An arginine projects from a helix near the beginning of our target, a MoaD/ThiS family protein, offering a long side chain and a positive charge. We approach it with an antibody Fv, made of a heavy chain, HC, and a light chain, LC.

Here is the target: MRVIIQIPSALRGLTGNAHRVEVEAKTVGEALNALLEKFPAIERYIFDEQRRLRSFVNIFINERDIRTLNGLETRLNDSDRILILPAIAGGGDGWRKYI

And here is our starting design: VH: QVQLQQWGAGLLKPSETLSLTCAVYGVSDDDDDAYWIRQPPGKGLEWIGEIDHDEITIYNPSLKSRVTISVDTSKNQFSLKLSSVTAADTAVYYCARPGFEPDSGVQTLGEIWGQGTMVTVSS VL: DIQMTQSPSSLSASVGDRVTITCRASQSVFELLNWYQQKPGKAPKLLIYAASNLSSGVPSRFSGSGSGTDFTLTISSLQPEDFATYYCQQSLIYPPTFGQGTKLEIK

This is the structural model for those sequences.
């Protein structure tokens, strides 16, 4: 599966200012691993020392939080979009999708 | 080569809605990320919010209840609306986006900012 | 919000001087710290991203260092065009937040 990982503006300094990274992967976890192979510096912002997602990092596939799906085991389709989104200060849902 | 021009009303009364538009020139397809920043006179910078290529928005929690950012892809424009303004909203408002290298087709290691719009809310 | 505190609030220096400006975050931002330059009447310009990387077109006399909570912007040989206000900004957690600014005046 060829999928696009979208890098939020807050993290683009770690991907050479790229806002999209195309990878081949079958699951969200594989896609993140492929991203880390291209940009190893981003790993410590995504995962803690115990290889768990950082509490301030959210992962979405096509607007759905992977925590409501199968987490890192969530399967991907061609042209799926993965969004890495840092937490918003204040603890609320400071964002929403507009169509 | 990518350029931003912005416009909108610069003088408002309290309770009105601030409405600004930013036009993007010189980029065809990877210009959908955009953000707004403001700067009160003689003071520092405050990030207002951003909109990405899928029209997902993120707003500063301090402004979330009053702010709307939208995009018109047919015109390569994005806009800011800020409702119920007070004198505290007096500032220069900037639109900005990531830079773009035409030869490589990827975003550059820079940012492109509009010229700024001074918005004054009468007391 | 992550608070960003700059030091000093202002300074004067001569052409050719080495200048340092510091920025402290209220909590670790790793290396996700940017520096901006703003001249009077102009929009800010990104100088440094991710603590130490020069933005496109920025002269090599500018450099950044630091990680975690403490960061430094250095101008190795001050030029007349470097008269400006400098802002740090964290980009780890929304909203991205700026320091209060450091005004650099040329003697």
């Amino acid at each position: 599966m060829r999928v696009i990982i979208q890098i939020p503006s807050a993290l683009r300094g770690l991907t050479g200012n790229a806002h999209r990274v195309e990878v081949e992967a079958k699951t969200v976890g594989e896609a993140l691993n492929a991203l880390l192979e291209k940009f190893p510096a981003i790993e410590r912002y995504i995962f803690d020392e115990q290889r768990r997602l950082r509490s301030f990092v959210n992962i979405f596939i096509n607007e759905r939080d992977i925590r409501t799906l199968n987490g890192l085991e969530t399967r991907l389709n061609d042209s799926d979009r993965i969004l890495i989104l840092p937490a918003i200060a204040g603890g609320g849902d400071g964002w929403r999708k507009y169509i | 080569q990518v350029q931003l021009q912005q416009w909108g009303a610069g003088l408002l009364k309290p309770s009105e809605t601030l409405s600004l538009t930013c036009a993007v020139y010189g980029v065809s397809d990877d210009d959908d990320d955009a953000y707004w920043i403001r700067q009160p006179p003689g003071k520092g910078l405050e990030w207002i919010g951003e909109i990405d290529h899928d029209e997902i928005t993120i707003y500063n929690p301090s402004l979330k209840s009053r702010v709307t950012i939208s995009v018109d892809t047919s015109k390569n424009q994005f806009s800011l609306k800020l409702s119920s303004v007070t004198a505290a909203d007096t500032a220069v408002y900037y639109c900005a986006r990531p830079g773009f290298e035409p030869d490589s087709g990827v975003q550059t290691l820079g940012e492109i900012w509009g010229q700024g719009t001074m918005v004054t809310v009468s007391s | 919000d992550i608070q960003m505190t700059q030091s000093p609030s202002s300074l004067s220096a001569s052409v050719g001087d080495r200048v340092t400006i510091t920025c402290r975050a209220s909590q670790s931002v790793f290396e996700l710290l940017n520096w901006y330059q703003q001249k009077p009447g102009k929009a800010p310009k990104l100088l440094i991203y991710a603590a130490s990387n020069l933005s496109s077109g920025v002269p090599s006399r500018f450099s950044g260092s630091g990680s975690g909570t403490d960061f430094t912007l250095t101008i190795s040989s001050l030029q007349p065009e470097d008269f400006a206000t400098y802002y740090c900004q964290q980009s780890l957690i929304y909203p991205p937040t700026f320091g209060q600014g450091t005004k650099l005046e040329i003697k």

All the structures and outcomes we discuss are computed, so take them as plausible predictions that no experiment has checked. Numbering runs sequentially along each chain, and residues without an HC or LC label belong to the target.

That arginine is Arg12, and it starts out in a salt bridge with HC Asp33. In CDR-L1, LC Phe30 lies against Tyr45, Arg54 and Phe56. In CDR-L3, LC Tyr94 runs along the loop from Leu85 to Ala89, while CDR-H2 meets the target's tail around Trp95. Each step is compared with the best design so far, the incumbent.

We begin with LC P95D, which ranks worse. The proline only grazes Ala89, yet with aspartate there the complex cannot be placed reliably. Proline restricts the backbone, so it may help by holding its neighbour, LC Tyr94, in position. We keep the starting design.

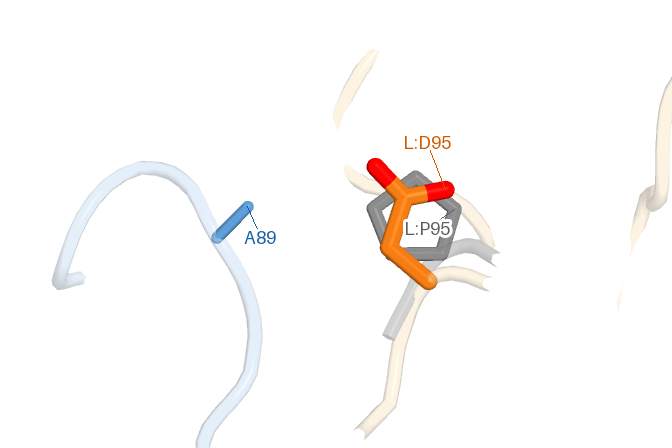
LC P95D is overlaid on the earlier pose near Ala89, with the old side chain gray, the new one orange and target residues blue. Throughout, dashed lines are the polar contacts of just the one model drawn; the text follows the consensus of the predictions, so the two can differ.

Next comes HC F100Y/G110S with LC I93V, and this design is predicted to bind more tightly. Neither HC position has a firm contact before or after. LC Ile93 rested against Ala89, whereas the shorter valine just brushes Pro86 and Ala87. Elsewhere, HC Pro98 settles against Arg12 and LC Tyr94 against Pro8, while HC Asp54 loses a backbone hydrogen bond to Lys97. The benefit may be indirect, and we cannot assign it to one mutation. All three enter the incumbent.

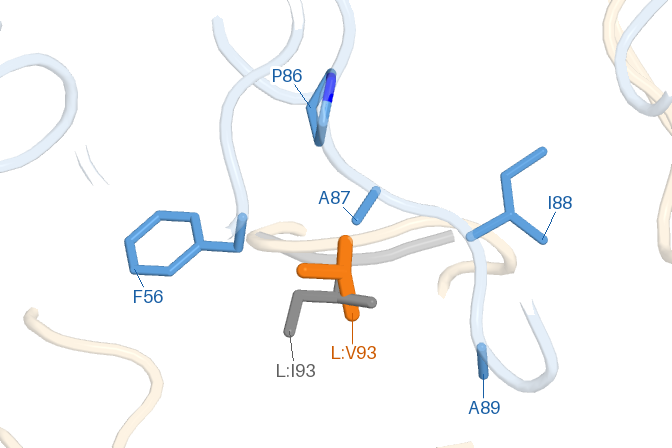
LC I93V is shown with Phe56 and the loop from Pro86 to Ala89.

HC Y35N with LC V93T/P95I is far inferior by the score. The original contacts are all light: HC Tyr35 with Ser9, LC Val93 with Pro86 and Ala87, and LC Pro95 with Ala89. The variant has no trustworthy pose to compare. Losing that proline again fits a role in loop shape, although either of the other mutations could contribute. The incumbent stays.

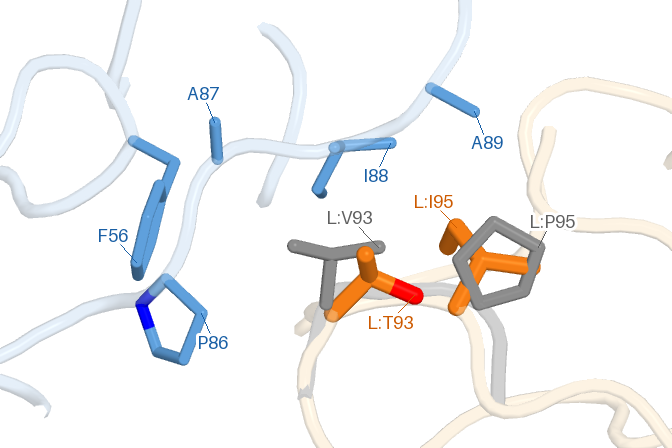
LC V93T/P95I is laid onto the earlier pose beside Phe56 and Pro86 through Ala89.

Now take LC Y94D alone. It ranks far worse. The tyrosine nestles among Pro8, Ala10, Leu85, Pro86 and Ile88, and its backbone hydrogen-bonds to the backbones of Ala87 and Ala89. With aspartate, no convincing arrangement emerges. Aspartate could in principle make the same backbone bonds, so the likely trouble is a short, charged side chain facing a largely nonpolar surface. We retain the tyrosine.

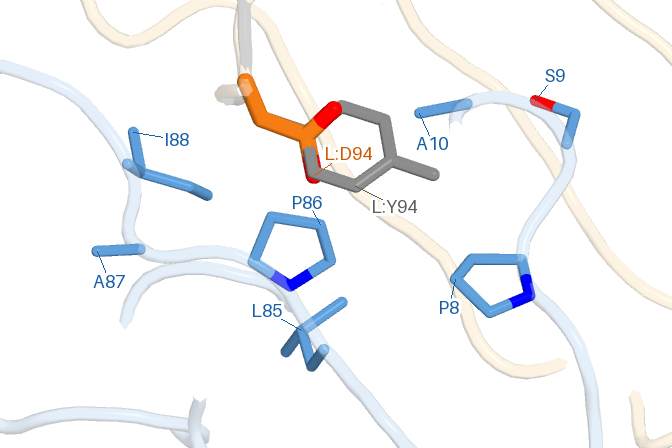
LC Y94D is superimposed on the earlier pose among Pro8 through Ala10 and Leu85 through Ile88.

The next step, HC D30E/D54E with LC V93E, is predicted to bind more weakly. In the incumbent, HC Asp30 has no stable partner, HC Asp54 forms a salt bridge with Arg81, and LC Val93 skims Pro86 and Ala87. The variant's placement is uncertain. A longer acid might disturb the salt bridge, or a charge might sit poorly beside the nonpolar loop, but we cannot separate those possibilities. None of these mutations is kept.

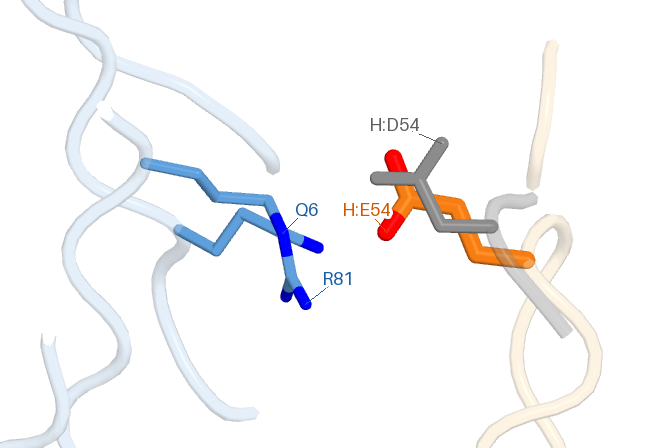
HC D54E appears with Gln6 and Arg81.

With LC F30L/P96Y, the design is superior by the score. LC Leu30 keeps the phenylalanine's contacts with Tyr45 and Phe56 but lets go of Arg54. LC Tyr96 just reaches Ser9, Ala10 and Pro86, where the proline had no lasting contact. Around them, LC Leu32 shifts from Leu14 to Leu11, HC Asp31 gains a backbone hydrogen bond to His19, and CDR-H3 gives up some packing on Arg12 and Asn17. Leucine seems sufficient for the aromatic patch, and tyrosine may fill spare room. The pair goes forward together.

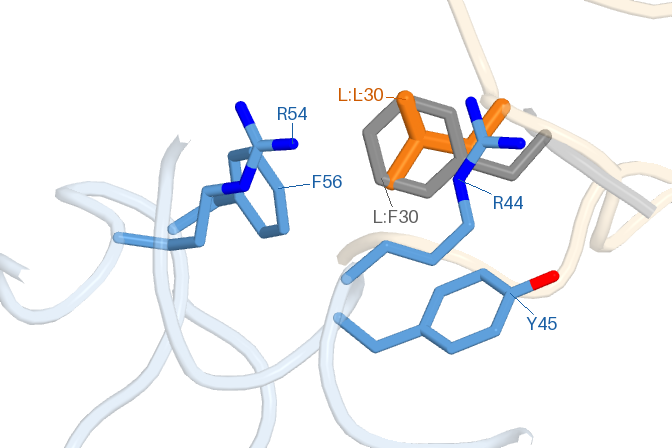
LC F30L faces Arg44, Tyr45, Arg54 and Phe56.

HC E50S/E55Q with LC V93F ranks worse. LC Val93 by now leans on Phe56, and phenylalanine adds Ala87 and Ala89, but neighbouring LC Tyr94 loses Ile88. The serine drops HC Glu50's faint contact with Ser9, and HC position 55 is unengaged either way. Perhaps the new ring displaces a more useful neighbour, though the HC mutations could also be responsible. We stay with the incumbent.

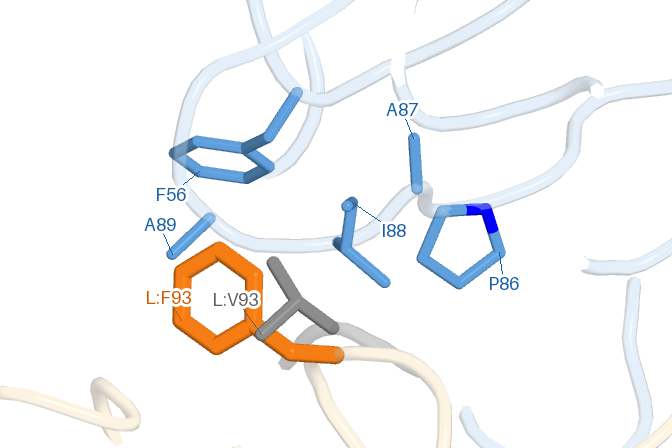
LC V93F is drawn beside Phe56 and Pro86 through Ala89.

What about HC T57D with LC L30W? It is predicted to bind far more weakly. The tryptophan touches Arg44, Arg54 and Phe56, but lacks the leucine's contact with Tyr45, and LC Val93 comes away from Phe56. HC Thr57 only grazed Trp95, and the aspartate does little more, brushing Lys97 as well. Tryptophan may be too bulky for this patch, but the added charge could also carry a cost. Both are set aside.

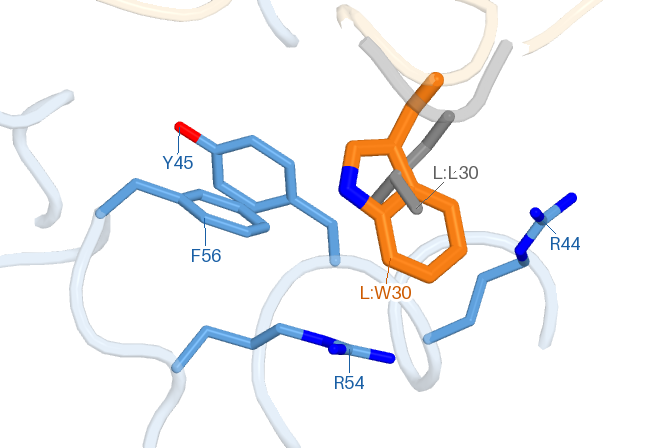
LC L30W is seen with Arg44, Tyr45, Arg54 and Phe56.

HC I58N, on its own, is far inferior by the score. The isoleucine lies against Leu85 and Trp95, and the asparagine variant finds no dependable pose. These side chains are fairly close in size, which points to chemistry: a polar amide is probably a poor partner for leucine and an indole ring. The isoleucine remains.

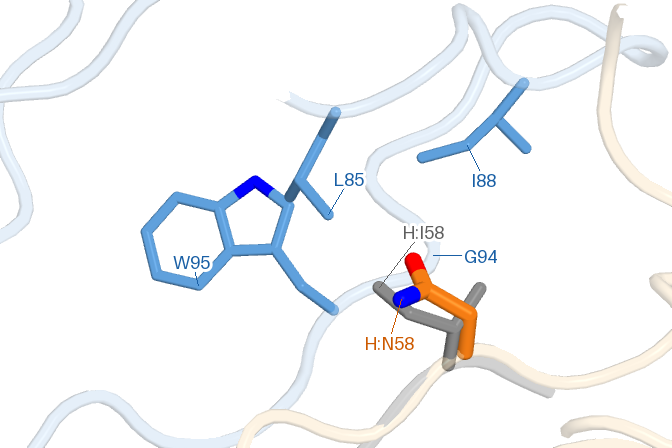
HC I58N is overlaid on the earlier pose with Leu85, Ile88, Gly94 and Trp95.

Next door, HC T57I is predicted to bind more tightly. Where threonine barely reached Trp95, isoleucine packs against Tyr98 and makes a backbone-to-backbone hydrogen bond with Arg96. HC Ile56 also gains Trp95, HC His53 gains His19, and the hydrogen bond to Gln6 passes from HC Asp52 to HC Asp54. Isoleucine keeps threonine's branched shape while adding nonpolar surface, which plausibly helps seat the tail along CDR-H2. This mutation earns the credit alone and gives us a new incumbent.

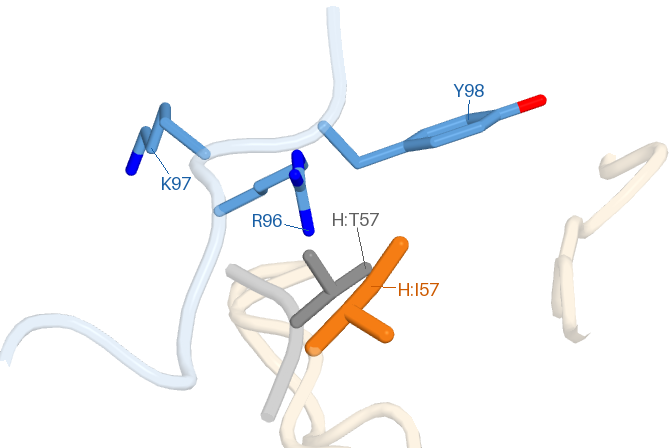
HC T57I is shown alongside Arg96, Lys97 and Tyr98.

Moving to CDR-H3, HC Q107L ranks far worse. Glutamine rests on Gly16, leucine hardly touches it, and HC Tyr100 picks up Asn17. Those modest changes do not explain so large a drop. The position may prefer a polar side chain, and we keep the glutamine.

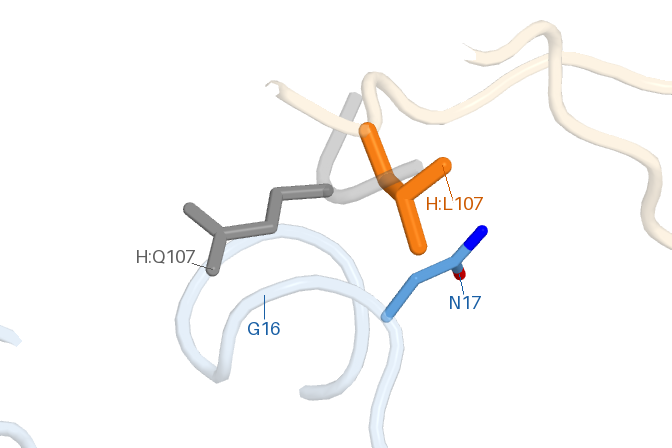
HC Q107L appears next to Gly16 and Asn17.

Then we have HC I51A/Y100W with LC L92Y, predicted to bind much more weakly. Alanine gives up HC Ile51's packing on Tyr98, and tryptophan loses HC Tyr100's light contacts with Arg12 and Asn17. LC Tyr92 meets Phe56 as the leucine did, but LC Leu30 no longer does. Crowding at Phe56 and lost support for the tail are both reasonable suspects. The incumbent is unchanged.

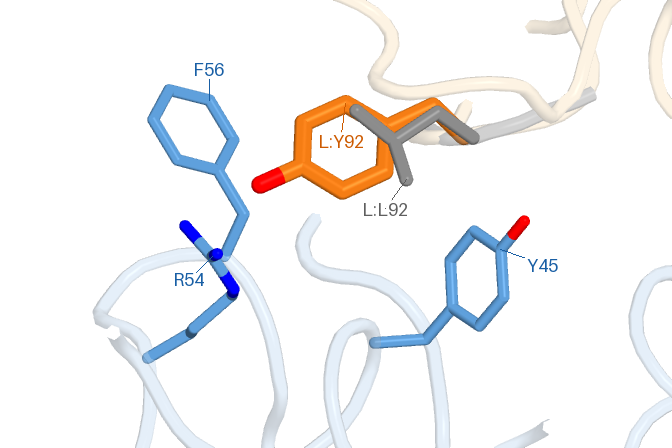
LC L92Y is drawn with Tyr45, Arg54 and Phe56.

HC Y59L with LC L32W/Y49H comes out far inferior by the score. LC Trp32 preserves the leucine's contacts with Leu11 and Tyr45 and adds Leu14, which LC Ala50 loses. Histidine gives up LC Tyr49's packing on Gly13, and HC position 59 trades a glancing contact with Arg96 for one with Gly94. HC Pro98 and HC Gln107 also part from Arg12 and Gly16, respectively. Together these changes suggest a disturbed fit around the helix, and we carry none of the mutations forward.

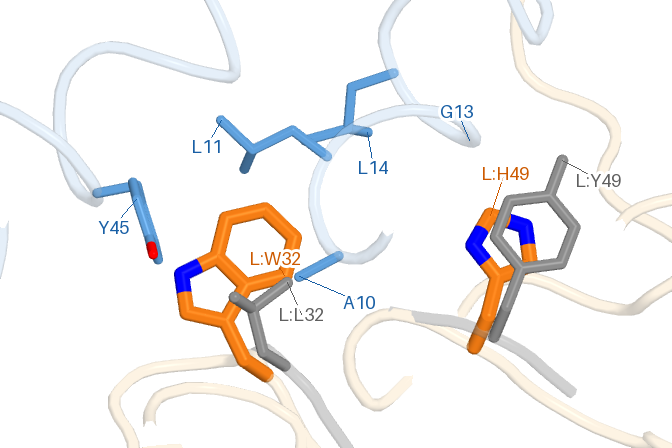
LC L32W/Y49H is shown with Ala10, Leu11, Gly13, Leu14 and Tyr45.

Back in CDR-H2, HC D54T/E55G ranks better. Threonine still lies against Gln6, but loses the aspartate's hydrogen bond to it and its salt bridge, by now with Arg20. Glycine only grazes Tyr98, where glutamate had packing and a backbone hydrogen bond. The gains are elsewhere: HC Asp33 and HC Tyr35 close onto Ser9, and HC His53 onto Gln6. A smaller, less acidic, more flexible turn may let its neighbours settle in. Both mutations join the incumbent.

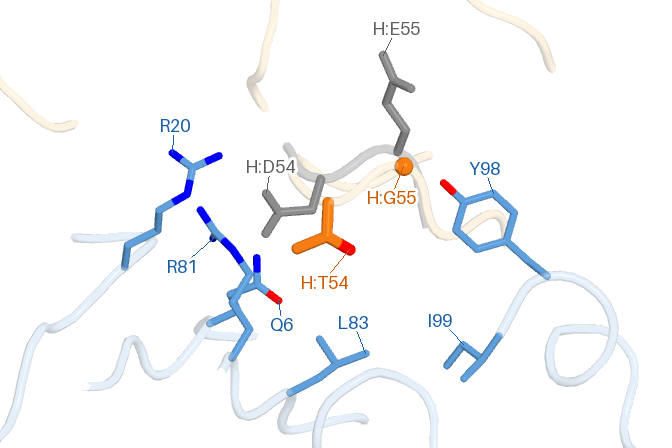
HC D54T/E55G is pictured with Gln6, Arg20, Arg81, Leu83, Tyr98 and Ile99.

HC G55E with LC V93I/Y96L is predicted to bind more weakly. The glutamate packs on Tyr98 again, and isoleucine meets Phe56 more fully than valine did. However, leucine loses LC Tyr96's light touch on Ser9, Ala10 and Pro86. Hydrogen bonds from HC Glu50 to Ser9 and from the HC Tyr100 backbone to Arg12 disappear, as does HC Thr54's contact with Gln6. Those losses may outweigh the added packing, and the incumbent stands.

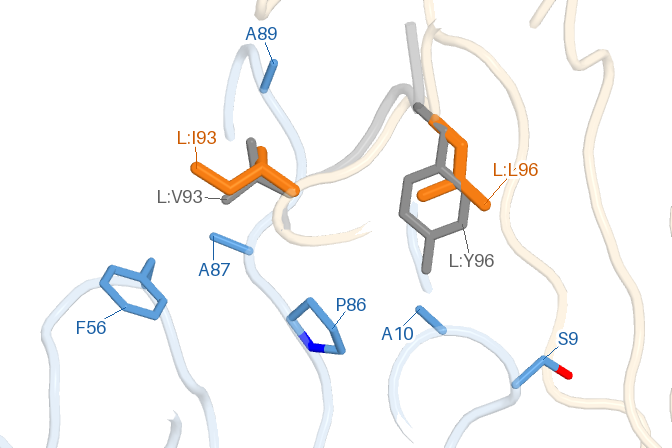
LC V93I/Y96L appears with Ser9, Ala10, Phe56, Pro86, Ala87 and Ala89.

Our best design therefore carries HC D54T/E55G/T57I/F100Y/G110S and LC F30L/I93V/P96Y. It ranks far better than the start, and its interface is predicted with confidence.

Here is its sequence: VH: QVQLQQWGAGLLKPSETLSLTCAVYGVSDDDDDAYWIRQPPGKGLEWIGEIDHTGIIIYNPSLKSRVTISVDTSKNQFSLKLSSVTAADTAVYYCARPGYEPDSGVQTLSEIWGQGTMVTVSS VL: DIQMTQSPSSLSASVGDRVTITCRASQSVLELLNWYQQKPGKAPKLLIYAASNLSSGVPSRFSGSGSGTDFTLTISSLQPEDFATYYCQQSLVYPYTFGQGTKLEIK

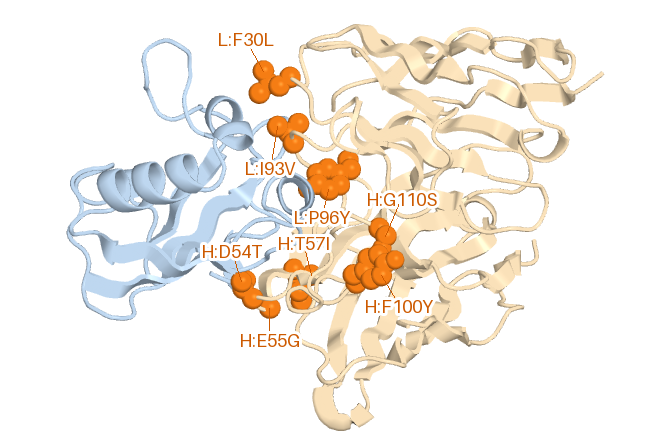
The whole final complex has the target in pale blue, the binder in pale orange and the side chains that differ from the start as orange spheres.

So what does this target want? The clearest predictions favor the ring of LC Tyr94 against Pro86 and Ile88, with its backbone paired to that loop and LC Pro95 beside it. They favor nonpolar HC Ile58 against Trp95, and glutamine over leucine at HC position 107, by Gly16. They also prefer isoleucine to threonine at HC position 57, although its direct contacts do not persist in the final model.

In that model, HC Asp32 and HC Asp33 pair with Arg12, HC Asp31 with Arg20, and LC Glu31 with Arg44, while HC Glu50 hydrogen-bonds to Ser9. These acids suit their partners, but no step tests them alone. Combined mutations suggest leucines at LC positions 30, 32 and 92 around Tyr45 and Phe56, valine at LC 93, tyrosine at LC 96, and small, uncharged residues at HC 54 and 55.

The predictions argue against acids at LC positions 93 to 95, a polar amide at HC 58 and, more tentatively, bulky rings in place of those leucines. Above all, they favor side chains that leave their neighbours well seated, since a residue can touch more of the target while the whole design ranks worse.